User: The feature that stands out on this patch of the target is a tryptophan on a strand, with a second tryptophan on another strand nearby. The target is the protein component of ribonuclease P from a Chloroflexota bacterium, and the binder is a 69-residue minibinder. Ribonuclease P is the enzyme that trims the leading end of precursor tRNAs.
Target sequence: MLRPRANAAPRAASDQLEKLARKEDFERVRREGARWRGKYCVLNAARAPAQADEPHGLQTRVGYITTRAIGSAVKRNRARRLLQEAMRHLSDSIAPGWDIVLIAQPSIIAESARMQQVQDDLLWLLNKAHLIRTAPIAK
Starting binder sequence: QRKLSKEELVKVAQKLIEEKEKEYGKKLVPFLEFRLAQLQEAPGPTYEEVKKIFEEVAEDFEESQKAAQ

Here is the predicted structure of the unmutated complex.
């Protein structure tokens, strides 16, 4: 009998967020994006760049910045993991075609933010930036 | 108020985006253009609804920028 979970077949990845990893992409978002400040995080967003054969319908990419103001490497890793997991929970709600950079603020560690608090902060930021995919016409 | 056709929506929105760019700067423009794309996916709004929606986006943009000062 075959073991289904061992197969290498691609999973359905329709609305999953992709990683923003290249230095020049982070720099472009910093230069061209707009910033929104939350309690635990700054959200910086820019439209994903157009590709010759891939128009603005591409999946949204997310990058994470943790600075030395957060603290030790352990604390920075925890801040990054909190942001990544919170974004994963919100991924179905996020509009496609954006490059988003999340910059952890020291409060995410200093106030011992829980996952739900981080999710609430990110949802608020996404709403303020109008990056939620299903806004109705009669808002 | 009359609902805009898709062609009318694009023309109205593009003019409003130009006006908002002059008032709020170029970084607002992609956010308004994205909202226009969302509006094109649904039955057409009225002109006044487009104006209200774009003003709300612009106000949220401006308020967030002021909080960073």
């Amino acid at each position: 009998m075959l073991r289904p979970r061992a197969n290498a077949a691609p999973r359905a990845a329709s609305d999953q967020l992709e990683k923003l990893a290249r230095k020049e992409d982070f720099e472009r978002v910093r230069r061209e994006g707009a910033r929104w400040r939350g309690k635990y995080c700054v959200l910086n967003a820019a439209r994903a760049p157009a590709q010759a054969d891939e128009p603005h319908g591409l999946q949204t990419r997310v990058g994470y910045i943790t600075t030395r103001a957060i603290g030790s490497a352990v604390k920075r890793n925890r801040a990054r993991r909190l942001l990544q997991e919170a974004m994963r929970h919100l991924s179905d709600s996020i509009a496609p075609g954006w490059d988003i950079v999340l910059i952890a603020q020291p409060s995410i560690i200093a106030e011992s933010a829980r996952m739900q608090q981080v999710q609430d902060d990110l949802l608020w930021l996404l709403n303020k930036a109008h990056l939620i995919r299903t806004a109705p016409i009669a808002k | 108020q009359r609902k805009l056709s898709k062609e009318e929506l694009v023309k109205v929105a593009q003019k409003l985006i130009e006006e908002k760019e002059k008032e709020y700067g170029k970084k607002l423009v992609p956010f308004l253009e994205f909202r226009l794309a969302q509006l094109q996916e649904a039955p057409g709004p009225t002109y006044e609804e487009v104006k209200k929606i774009f003003e709300e986006v612009a106000e949220d943009f401006e308020e967030s920028q002021k909080a960073a000062q």
What holds the two together at the outset? And are these structures measured?

Reply: Nothing here is measured: the poses and the verdicts on binding both come from structure prediction. In the starting model, the tryptophans are target Trp36 and Trp98, and two binder helices cover them. On helix 2, binder Phe31 packs against target Ala34, Trp36, Ala45, Trp98 and Leu131, while binder Phe34 covers Arg47, Ala95 and Trp98. Binder Lys27 lies against target Glu32, and binder Gln38 hydrogen-bonds to the backbone of target Ile132. On helix 3, binder Val57 touches target His130, binder Asp60 forms a salt bridge with target Lys128 and a hydrogen bond to His130, binder Phe61 meets Ala34, and binder Ser64 rests on Trp36. Binder Gln65 hydrogen-bonds to the backbone of target Arg35. This starting binder is the first working design.

User: Let's begin in the loop between those helices. I would be grateful to learn whether the Ala42 to His variant is expected to keep, gain or lose binding to the target.

Reply: It is likely to keep it, with predicted binding about the same. Binder Ala42 has no steady contact with the target, and neither does His42. The new ring is larger and more polar, but it finds no lasting partner, which probably explains the flat result. The working design stays as it was.

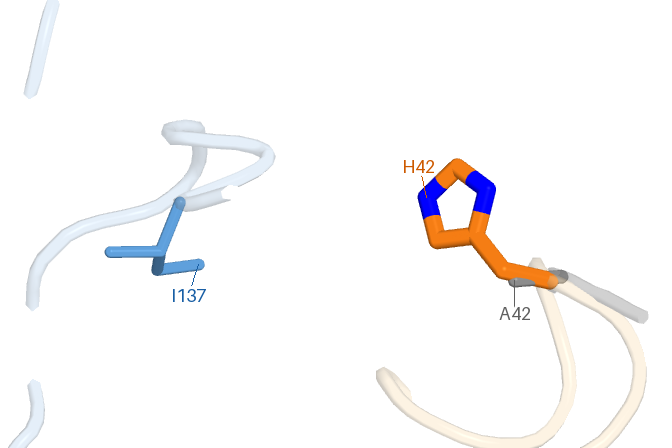
Close-up of the Ala42 to His mutation, with the old side chain gray, the new one orange and target Ile137 blue. Dashes in these pictures mark polar contacts in a single prediction; the text counts only contacts that most of the models share.

User: Turn to binder Phe31, in the middle of helix 2. Tell me whether Phe31 to Val is predicted to leave the binder binding the target better or worse than the working design.

Reply: Worse, by prediction. Phe31 packs on target Ala34, Trp36, Ala45, Trp98 and Leu131. Val31 makes only light contact with Trp36, Trp98, Ala129 and His130. Valine is nonpolar too, but it is smaller and has no aromatic ring, so it probably fills too little of the space between the tryptophans. Phe31 remains.

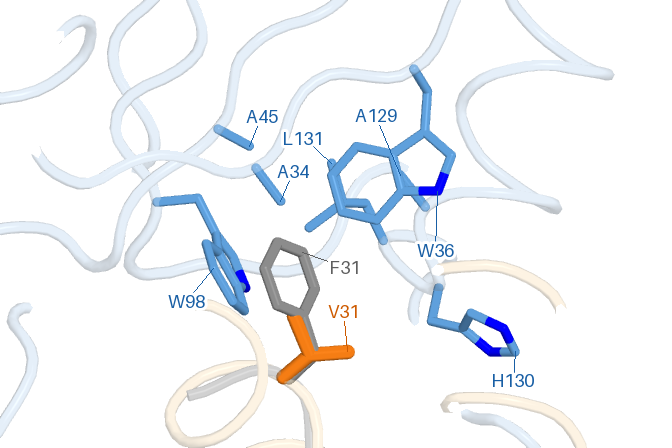
Close-up of the Phe31 to Val mutation, with target Ala34, Trp36, Ala45, Trp98, Ala129, His130 and Leu131 shown.

User: Methionine is longer than valine. Evaluate the predicted effect of Phe31 to Met on the affinity of the binder for the target.

Reply: Predicted affinity decreases, and by a large margin. Met31 still packs on target Trp36 and Trp98, but the contacts Phe31 made with Ala34, Ala45 and Leu131 are gone. The likely reason is that a flexible, non-aromatic chain is a poor substitute for a flat ring here. The contacts don't explain why methionine fares even worse than valine. The working design keeps its phenylalanine.

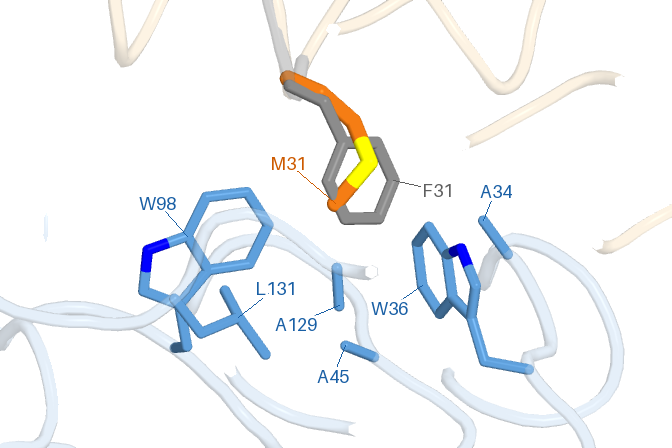
Close-up of the Phe31 to Met mutation, with target Ala34, Trp36, Ala45, Trp98, Ala129 and Leu131 shown.

User: Binder Ser64, on helix 3, also sits on target Trp36. Would the binder be expected to bind better or worse after Ser64 to Ile?

Reply: Far worse, according to the prediction. Ser64 packs on target Trp36 alone, whereas Ile64 packs on Trp36, Trp124 and Lys128. More contact therefore comes with a poorer result, so the contact list alone doesn't account for it. One inference is that the side chain is simply too bulky for a spot that suits a small one. Ser64 is retained.

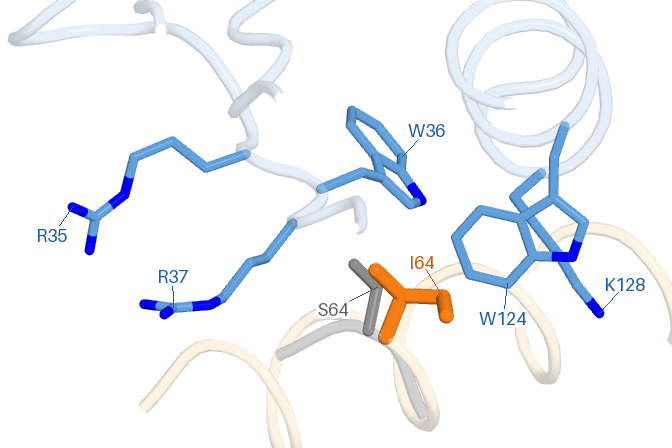
Close-up of the Ser64 to Ile mutation, with target Arg35, Trp36, Arg37, Trp124 and Lys128 shown.

User: What is predicted to happen to binding of the target when the binder carries Ile53 to Leu, near the start of helix 3?

Reply: Binding probably deteriorates. Neither Ile53 nor Leu53 makes a steady contact with the target, so the interface offers no explanation. The two side chains have the same atoms in a different branching pattern, and the change may disturb the binder's own packing, though the contacts cannot confirm that. The mutation is not carried forward.

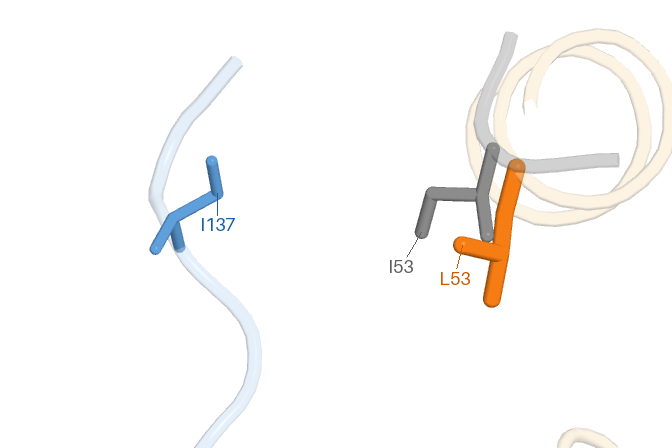
Close-up of the Ile53 to Leu mutation, with target Ile137 shown.

User: Binder Val57, further along helix 3, faces target His130. I would like to know whether the Val57 to Ile variant is expected to keep, gain or lose binding.

Reply: It is likely to gain binding. Val57 packs on target His130, and so does Ile57. Isoleucine is one carbon larger and just as nonpolar, so it probably covers the histidine a little more fully. There is a possible cost elsewhere, since binder Lys27 now lies close to target Arg35, and both are positively charged. Ile57 is carried forward, and the working design now differs from the start at this one position.

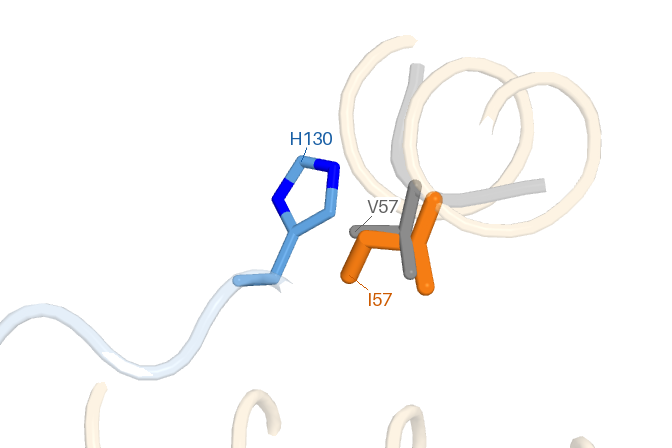
Close-up of the Val57 to Ile mutation, with target His130 shown.

User: With Ile57 in place, the background has changed, so Phe31 to Met can be asked again. Does it leave the binder with better or worse predicted binding than the new working design?

Reply: Worse again, and by a large margin in the prediction. Phe31 still packs on target Ala34, Trp36, Ala45, Trp98 and Leu131 in this background, while Met31 keeps only Trp36. The backbone of binder Asp60 also loses a hydrogen bond to Trp36. As before, the missing aromatic ring is the likely reason, and Ile57 does not compensate for it. Phe31 stays.

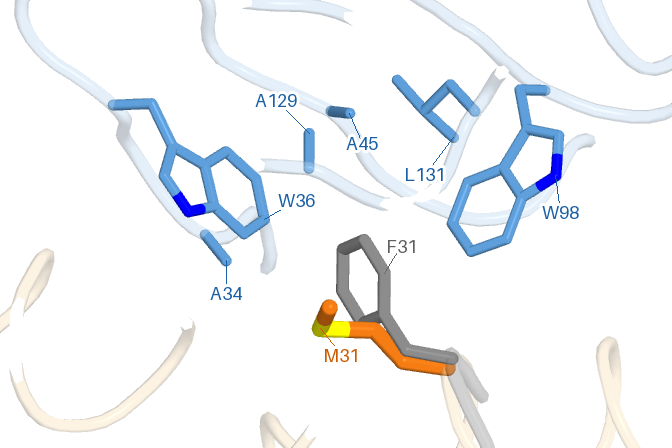
Close-up of the Phe31 to Met mutation in the Ile57 background, with target Ala34, Trp36, Ala45, Trp98, Ala129 and Leu131 shown.

User: Binder Lys27 sits near the start of helix 2, among charged target residues. Evaluate the predicted effect of Lys27 to Asp on affinity.

Reply: Predicted affinity decreases sharply. The Lys27 side chain hydrogen-bonds to the backbone of target Arg31 and packs on target Glu32, although it also lies near the like charge of target Arg35. Asp27 only grazes Glu32, and binder Phe31 loses its contact with Leu131. Aspartate is negative, as Glu32 is, so an attraction has probably become a repulsion. The working design keeps Lys27.

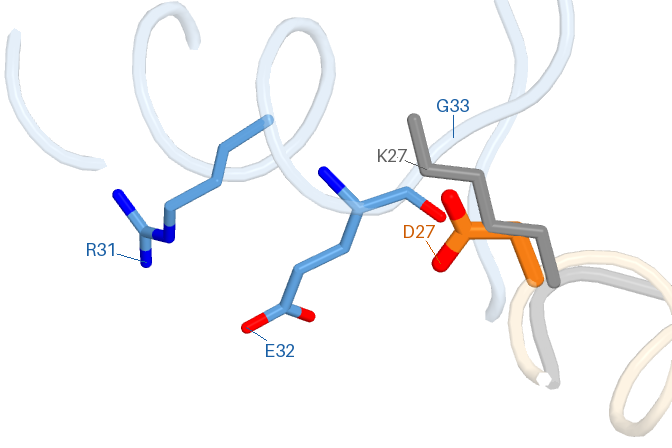
Close-up of the Lys27 to Asp mutation, with target Arg31, Glu32 and Gly33 shown.

User: Back at binder Ser64, an aromatic side chain might stack against target Trp36. Would the binder be predicted to bind better or worse after Ser64 to Trp?

Reply: Far worse, apparently. Ser64 hydrogen-bonds to target Trp36 and to the backbone of target Arg35, and it packs on Trp36. Trp64 keeps the bond to the Arg35 backbone and packs on Arg35, Trp36 and Arg37. In exchange, binder Phe31 loses Leu131, and the backbone of binder Asp60 loses its hydrogen bond to Trp36. Bulk is again the plausible culprit, as it may be for isoleucine at this position. Ser64 stays.

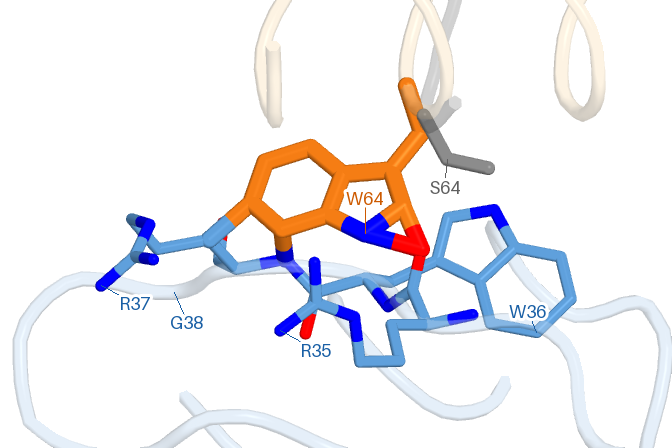
Close-up of the Ser64 to Trp mutation, with target Arg35, Trp36, Arg37 and Gly38 shown.

User: What is predicted to happen to binding when the binder carries Phe31 to Asp?

Reply: Binding probably deteriorates badly. Phe31 has its five packing partners, target Ala34, Trp36, Ala45, Trp98 and Leu131. For Asp31, the prediction does not settle on a trustworthy arrangement, so no contacts can be listed. A small, charged side chain is presumably a poor match for a largely nonpolar, aromatic surface. The mutation is dropped.

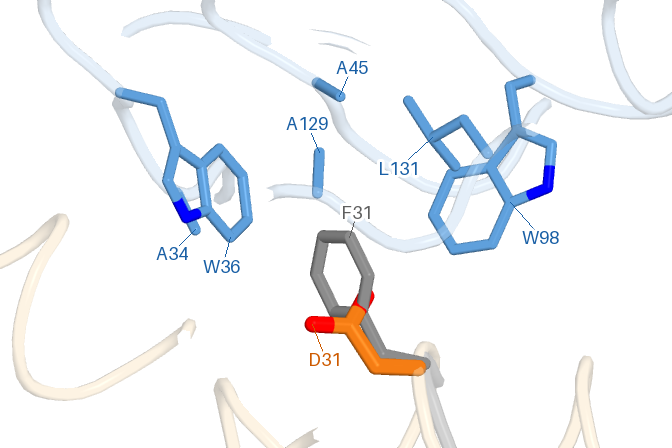
Close-up of the Phe31 to Asp mutation, with the variant laid onto the earlier design's pose and target Ala34, Trp36, Ala45, Trp98, Ala129 and Leu131 shown.

User: Binder Pro43 is in the loop between the helices. Is the Pro43 to Gly variant expected to keep, gain or lose binding to the target?

Reply: It is likely to keep it, at about the same predicted level. Neither Pro43 nor Gly43 has a steady contact with the target. Binder Lys27 is no longer listed close to target Arg35, but that shift brings no visible benefit. The loop is probably too far from the target here for the side chain to matter much. The working design is unchanged.

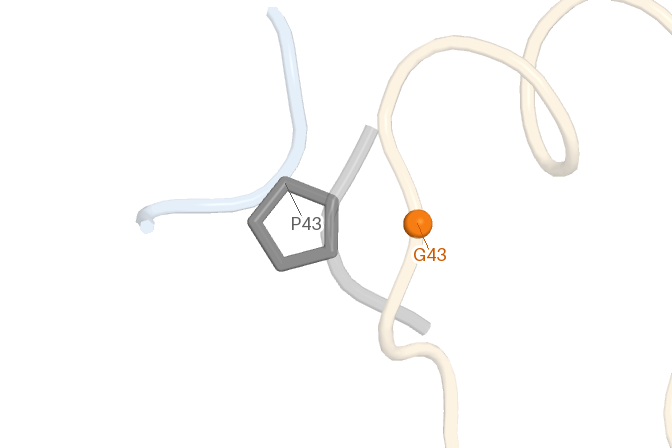
Close-up of the Pro43 to Gly mutation, with the old binder laid onto the new pose and no target residue near enough to be drawn.

User: Binder Ile57 faces a histidine, which can hydrogen-bond. Tell me whether Ile57 to Ser is predicted to leave the binder binding better or worse than the working design.

Reply: Far worse, by prediction. Ile57 packs on target His130, and Ser57 hydrogen-bonds to it instead. Binder Arg35 also gains a hydrogen bond to His130 and packs on it. Meanwhile, binder Phe31 loses target Leu131, binder Phe34 loses target Arg47, and binder Lys27 moves away from the like charge of target Arg35. The new polar contacts probably don't repay the lost nonpolar cover. Ile57 stays.

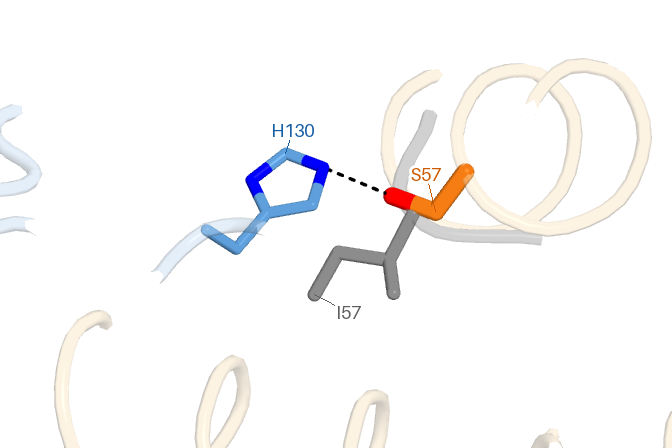
Close-up of the Ile57 to Ser mutation, with target His130 shown.

User: Return to the loop and evaluate the predicted effect of Ala42 to Ile on affinity.

Reply: There is no discernible effect on predicted affinity. Ala42 has no steady contact, while Ile42 packs on target Ile137. That is a reasonable nonpolar pairing, but a single contact at the edge of the interface may add too little to register. Ala42 is kept.

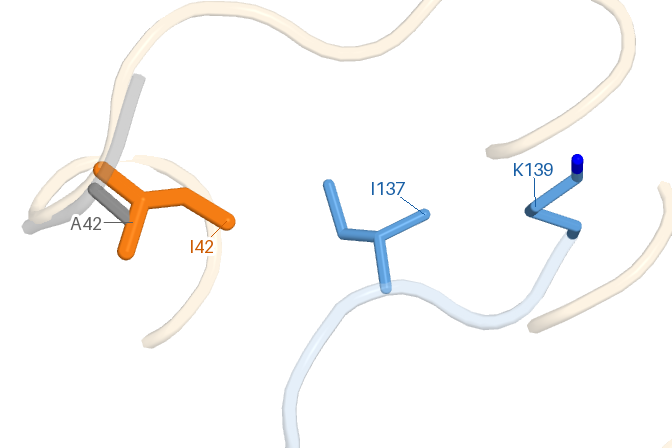
Close-up of the Ala42 to Ile mutation, with target Ile137 and Lys139 shown.

User: Binder Gln38, towards the end of helix 2, faces the target loop that includes Arg133 and Thr134. Would the binder be expected to bind better or worse after Gln38 to Phe?

Reply: Worse, in the prediction. In the current pose, Gln38 only lightly touches target Ile132, Arg133 and Thr134. Phe38 packs on Thr134, and so does binder Arg35. The added contact doesn't help, perhaps because a large nonpolar ring suits this partly polar loop less well than glutamine does. Gln38 remains.

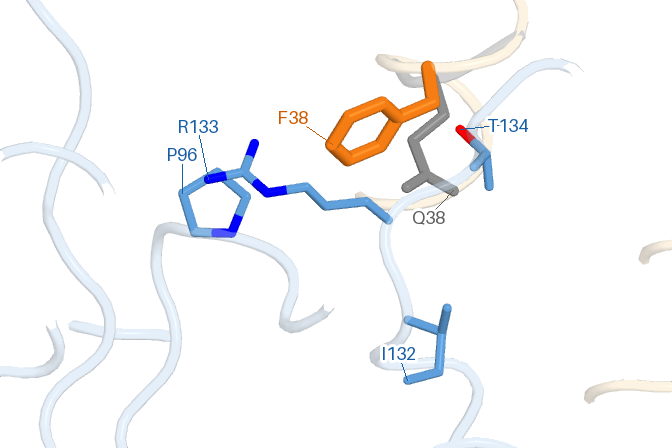
Close-up of the Gln38 to Phe mutation, with target Pro96, Ile132, Arg133 and Thr134 shown.

User: What is predicted to happen to binding when the binder carries Phe34 to Asn, one helical turn from Phe31?

Reply: Binding probably deteriorates. Phe34 packs on target Arg47, Ala95 and Trp98. Asn34 hydrogen-bonds to Arg47 and Trp98 and still packs on Trp98, and binder Pro30 now packs there too. Contact with Ala95 is lost, as is the hydrogen bond from the backbone of binder Asp60 to target Trp36. The small polar side chain likely gives up more nonpolar cover than its hydrogen bonds return. Phe34 is retained.

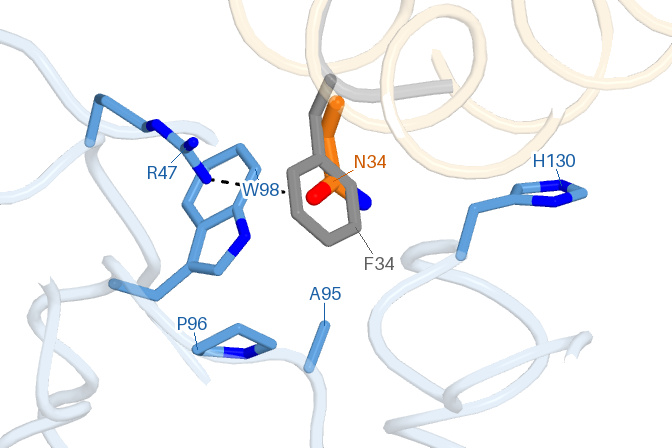
Close-up of the Phe34 to Asn mutation, with target Arg47, Ala95, Pro96, Trp98 and His130 shown.

User: Aspartate could, in principle, pair with a histidine. Is the Ile57 to Asp variant expected to keep, gain or lose binding?

Reply: It is likely to lose binding, and heavily. Ile57 packs on target His130, but Asp57 scarcely meets it. Binder Lys27 also loses its hydrogen bond to the backbone of target Arg31 and its packing on Glu32, and binder Phe31 loses Leu131. A charged group probably cannot replace the nonpolar cover that isoleucine provides. The working design still carries Ile57.

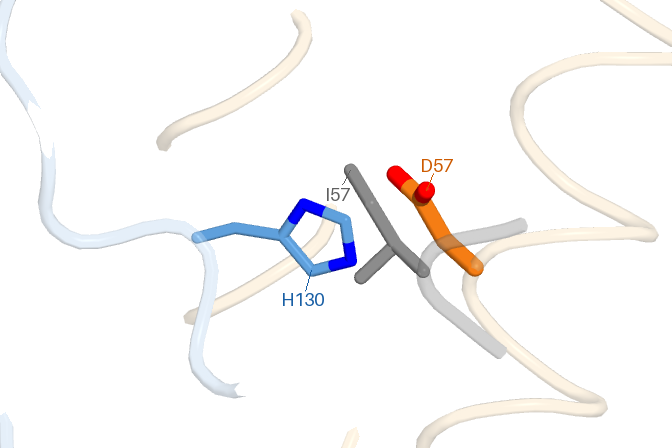
Close-up of the Ile57 to Asp mutation, with target His130 shown.

User: Binder Ala68 is almost at the end of helix 3. Is Ala68 to Phe predicted to leave the binder binding better or worse than the working design?

Reply: Better, by prediction. Ala68 barely reaches target Arg35, whereas Phe68 packs on Arg35, Trp36, Arg37 and Val42. Binder Lys27 is also no longer listed near the like charge of Arg35. The large aromatic side chain probably covers surface that alanine is too small to reach. Phe68 is carried forward alongside Ile57.

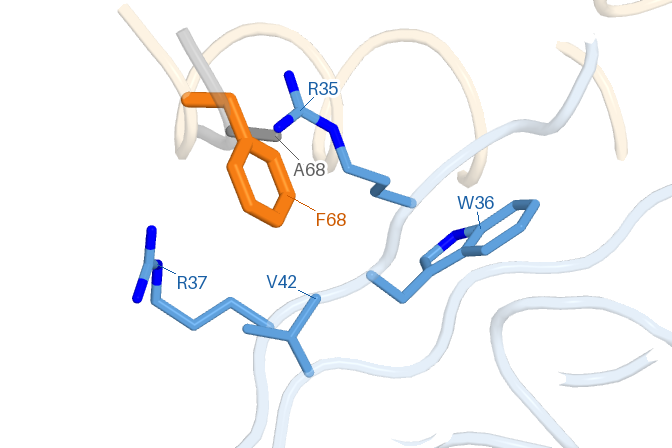
Close-up of the Ala68 to Phe mutation, with target Arg35, Trp36, Arg37 and Val42 shown.

User: In this newer background, evaluate the predicted effect of Gln38 to Phe on affinity.

Reply: Predicted affinity decreases by a large margin. Gln38 now hydrogen-bonds to target Thr134. With Phe38, the model reaches no reliable pose, so its contacts cannot be read. Phenylalanine cannot make that side-chain hydrogen bond, which is a likely part of the loss. The working design keeps Gln38.

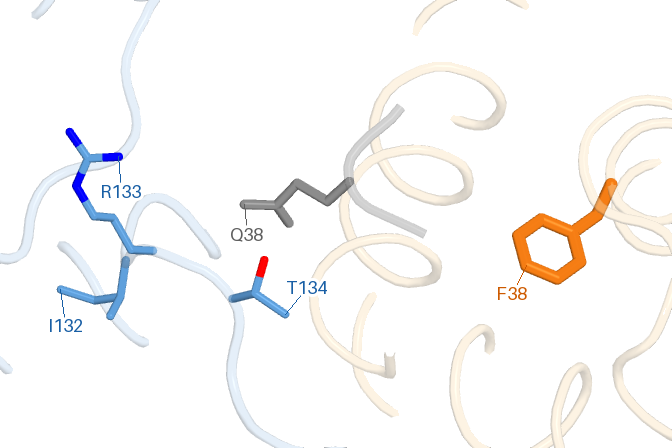
Close-up of the Gln38 to Phe mutation, with the variant laid onto the earlier design's pose and target Ile132, Arg133 and Thr134 shown.

User: Which design is best overall, and how does it compare with the start?

Reply: The best is the working design with two mutations, Val57 to Ile and Ala68 to Phe. It is predicted to bind far better than the starting binder, and its modelled interface is a confident one.
Final binder sequence: QRKLSKEELVKVAQKLIEEKEKEYGKKLVPFLEFRLAQLQEAPGPTYEEVKKIFEEIAEDFEESQKAFQ

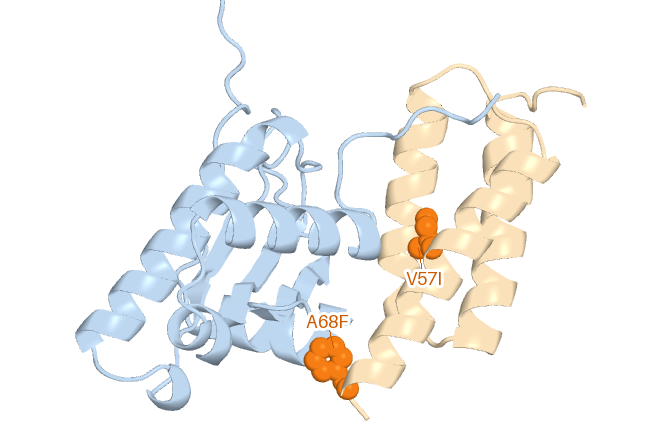
The whole final complex, with the target pale blue, the binder pale orange and the side chains that differ from the start as orange spheres.

User: So what does this target want from a binder?

Reply: The predictions favor aromatic cover over the two tryptophans. At binder position 31, phenylalanine is preferred to valine, methionine and aspartate, and at position 34 it is preferred to asparagine. Position 68 also rewards a phenylalanine, which reaches target Trp36 and its neighbors on the strand.

Against target His130, position 57 wants a nonpolar side chain. Isoleucine is favored over valine, and serine and aspartate do poorly even though serine gains a hydrogen bond.

Polar residues matter around that core. Position 27 favors a positive lysine beside target Glu32, not a negative aspartate. Position 38 favors glutamine over phenylalanine in both backgrounds tried. Position 64 favors a small serine against Trp36, since isoleucine and tryptophan both do badly despite touching more of the target. In the final model, binder Asp60 and Glu63 form salt bridges with target Lys128. Neither was varied, so keeping them is sensible but untested.

The loop at positions 42 and 43 tolerates the changes tried, and offers little to gain. Position 53 deserves caution: leucine is predicted to hurt there, for reasons the contacts don't show. What to avoid, then, is charge or lost bulk beneath the tryptophans, bulk at position 64, and the assumption that more contacts always mean tighter predicted binding.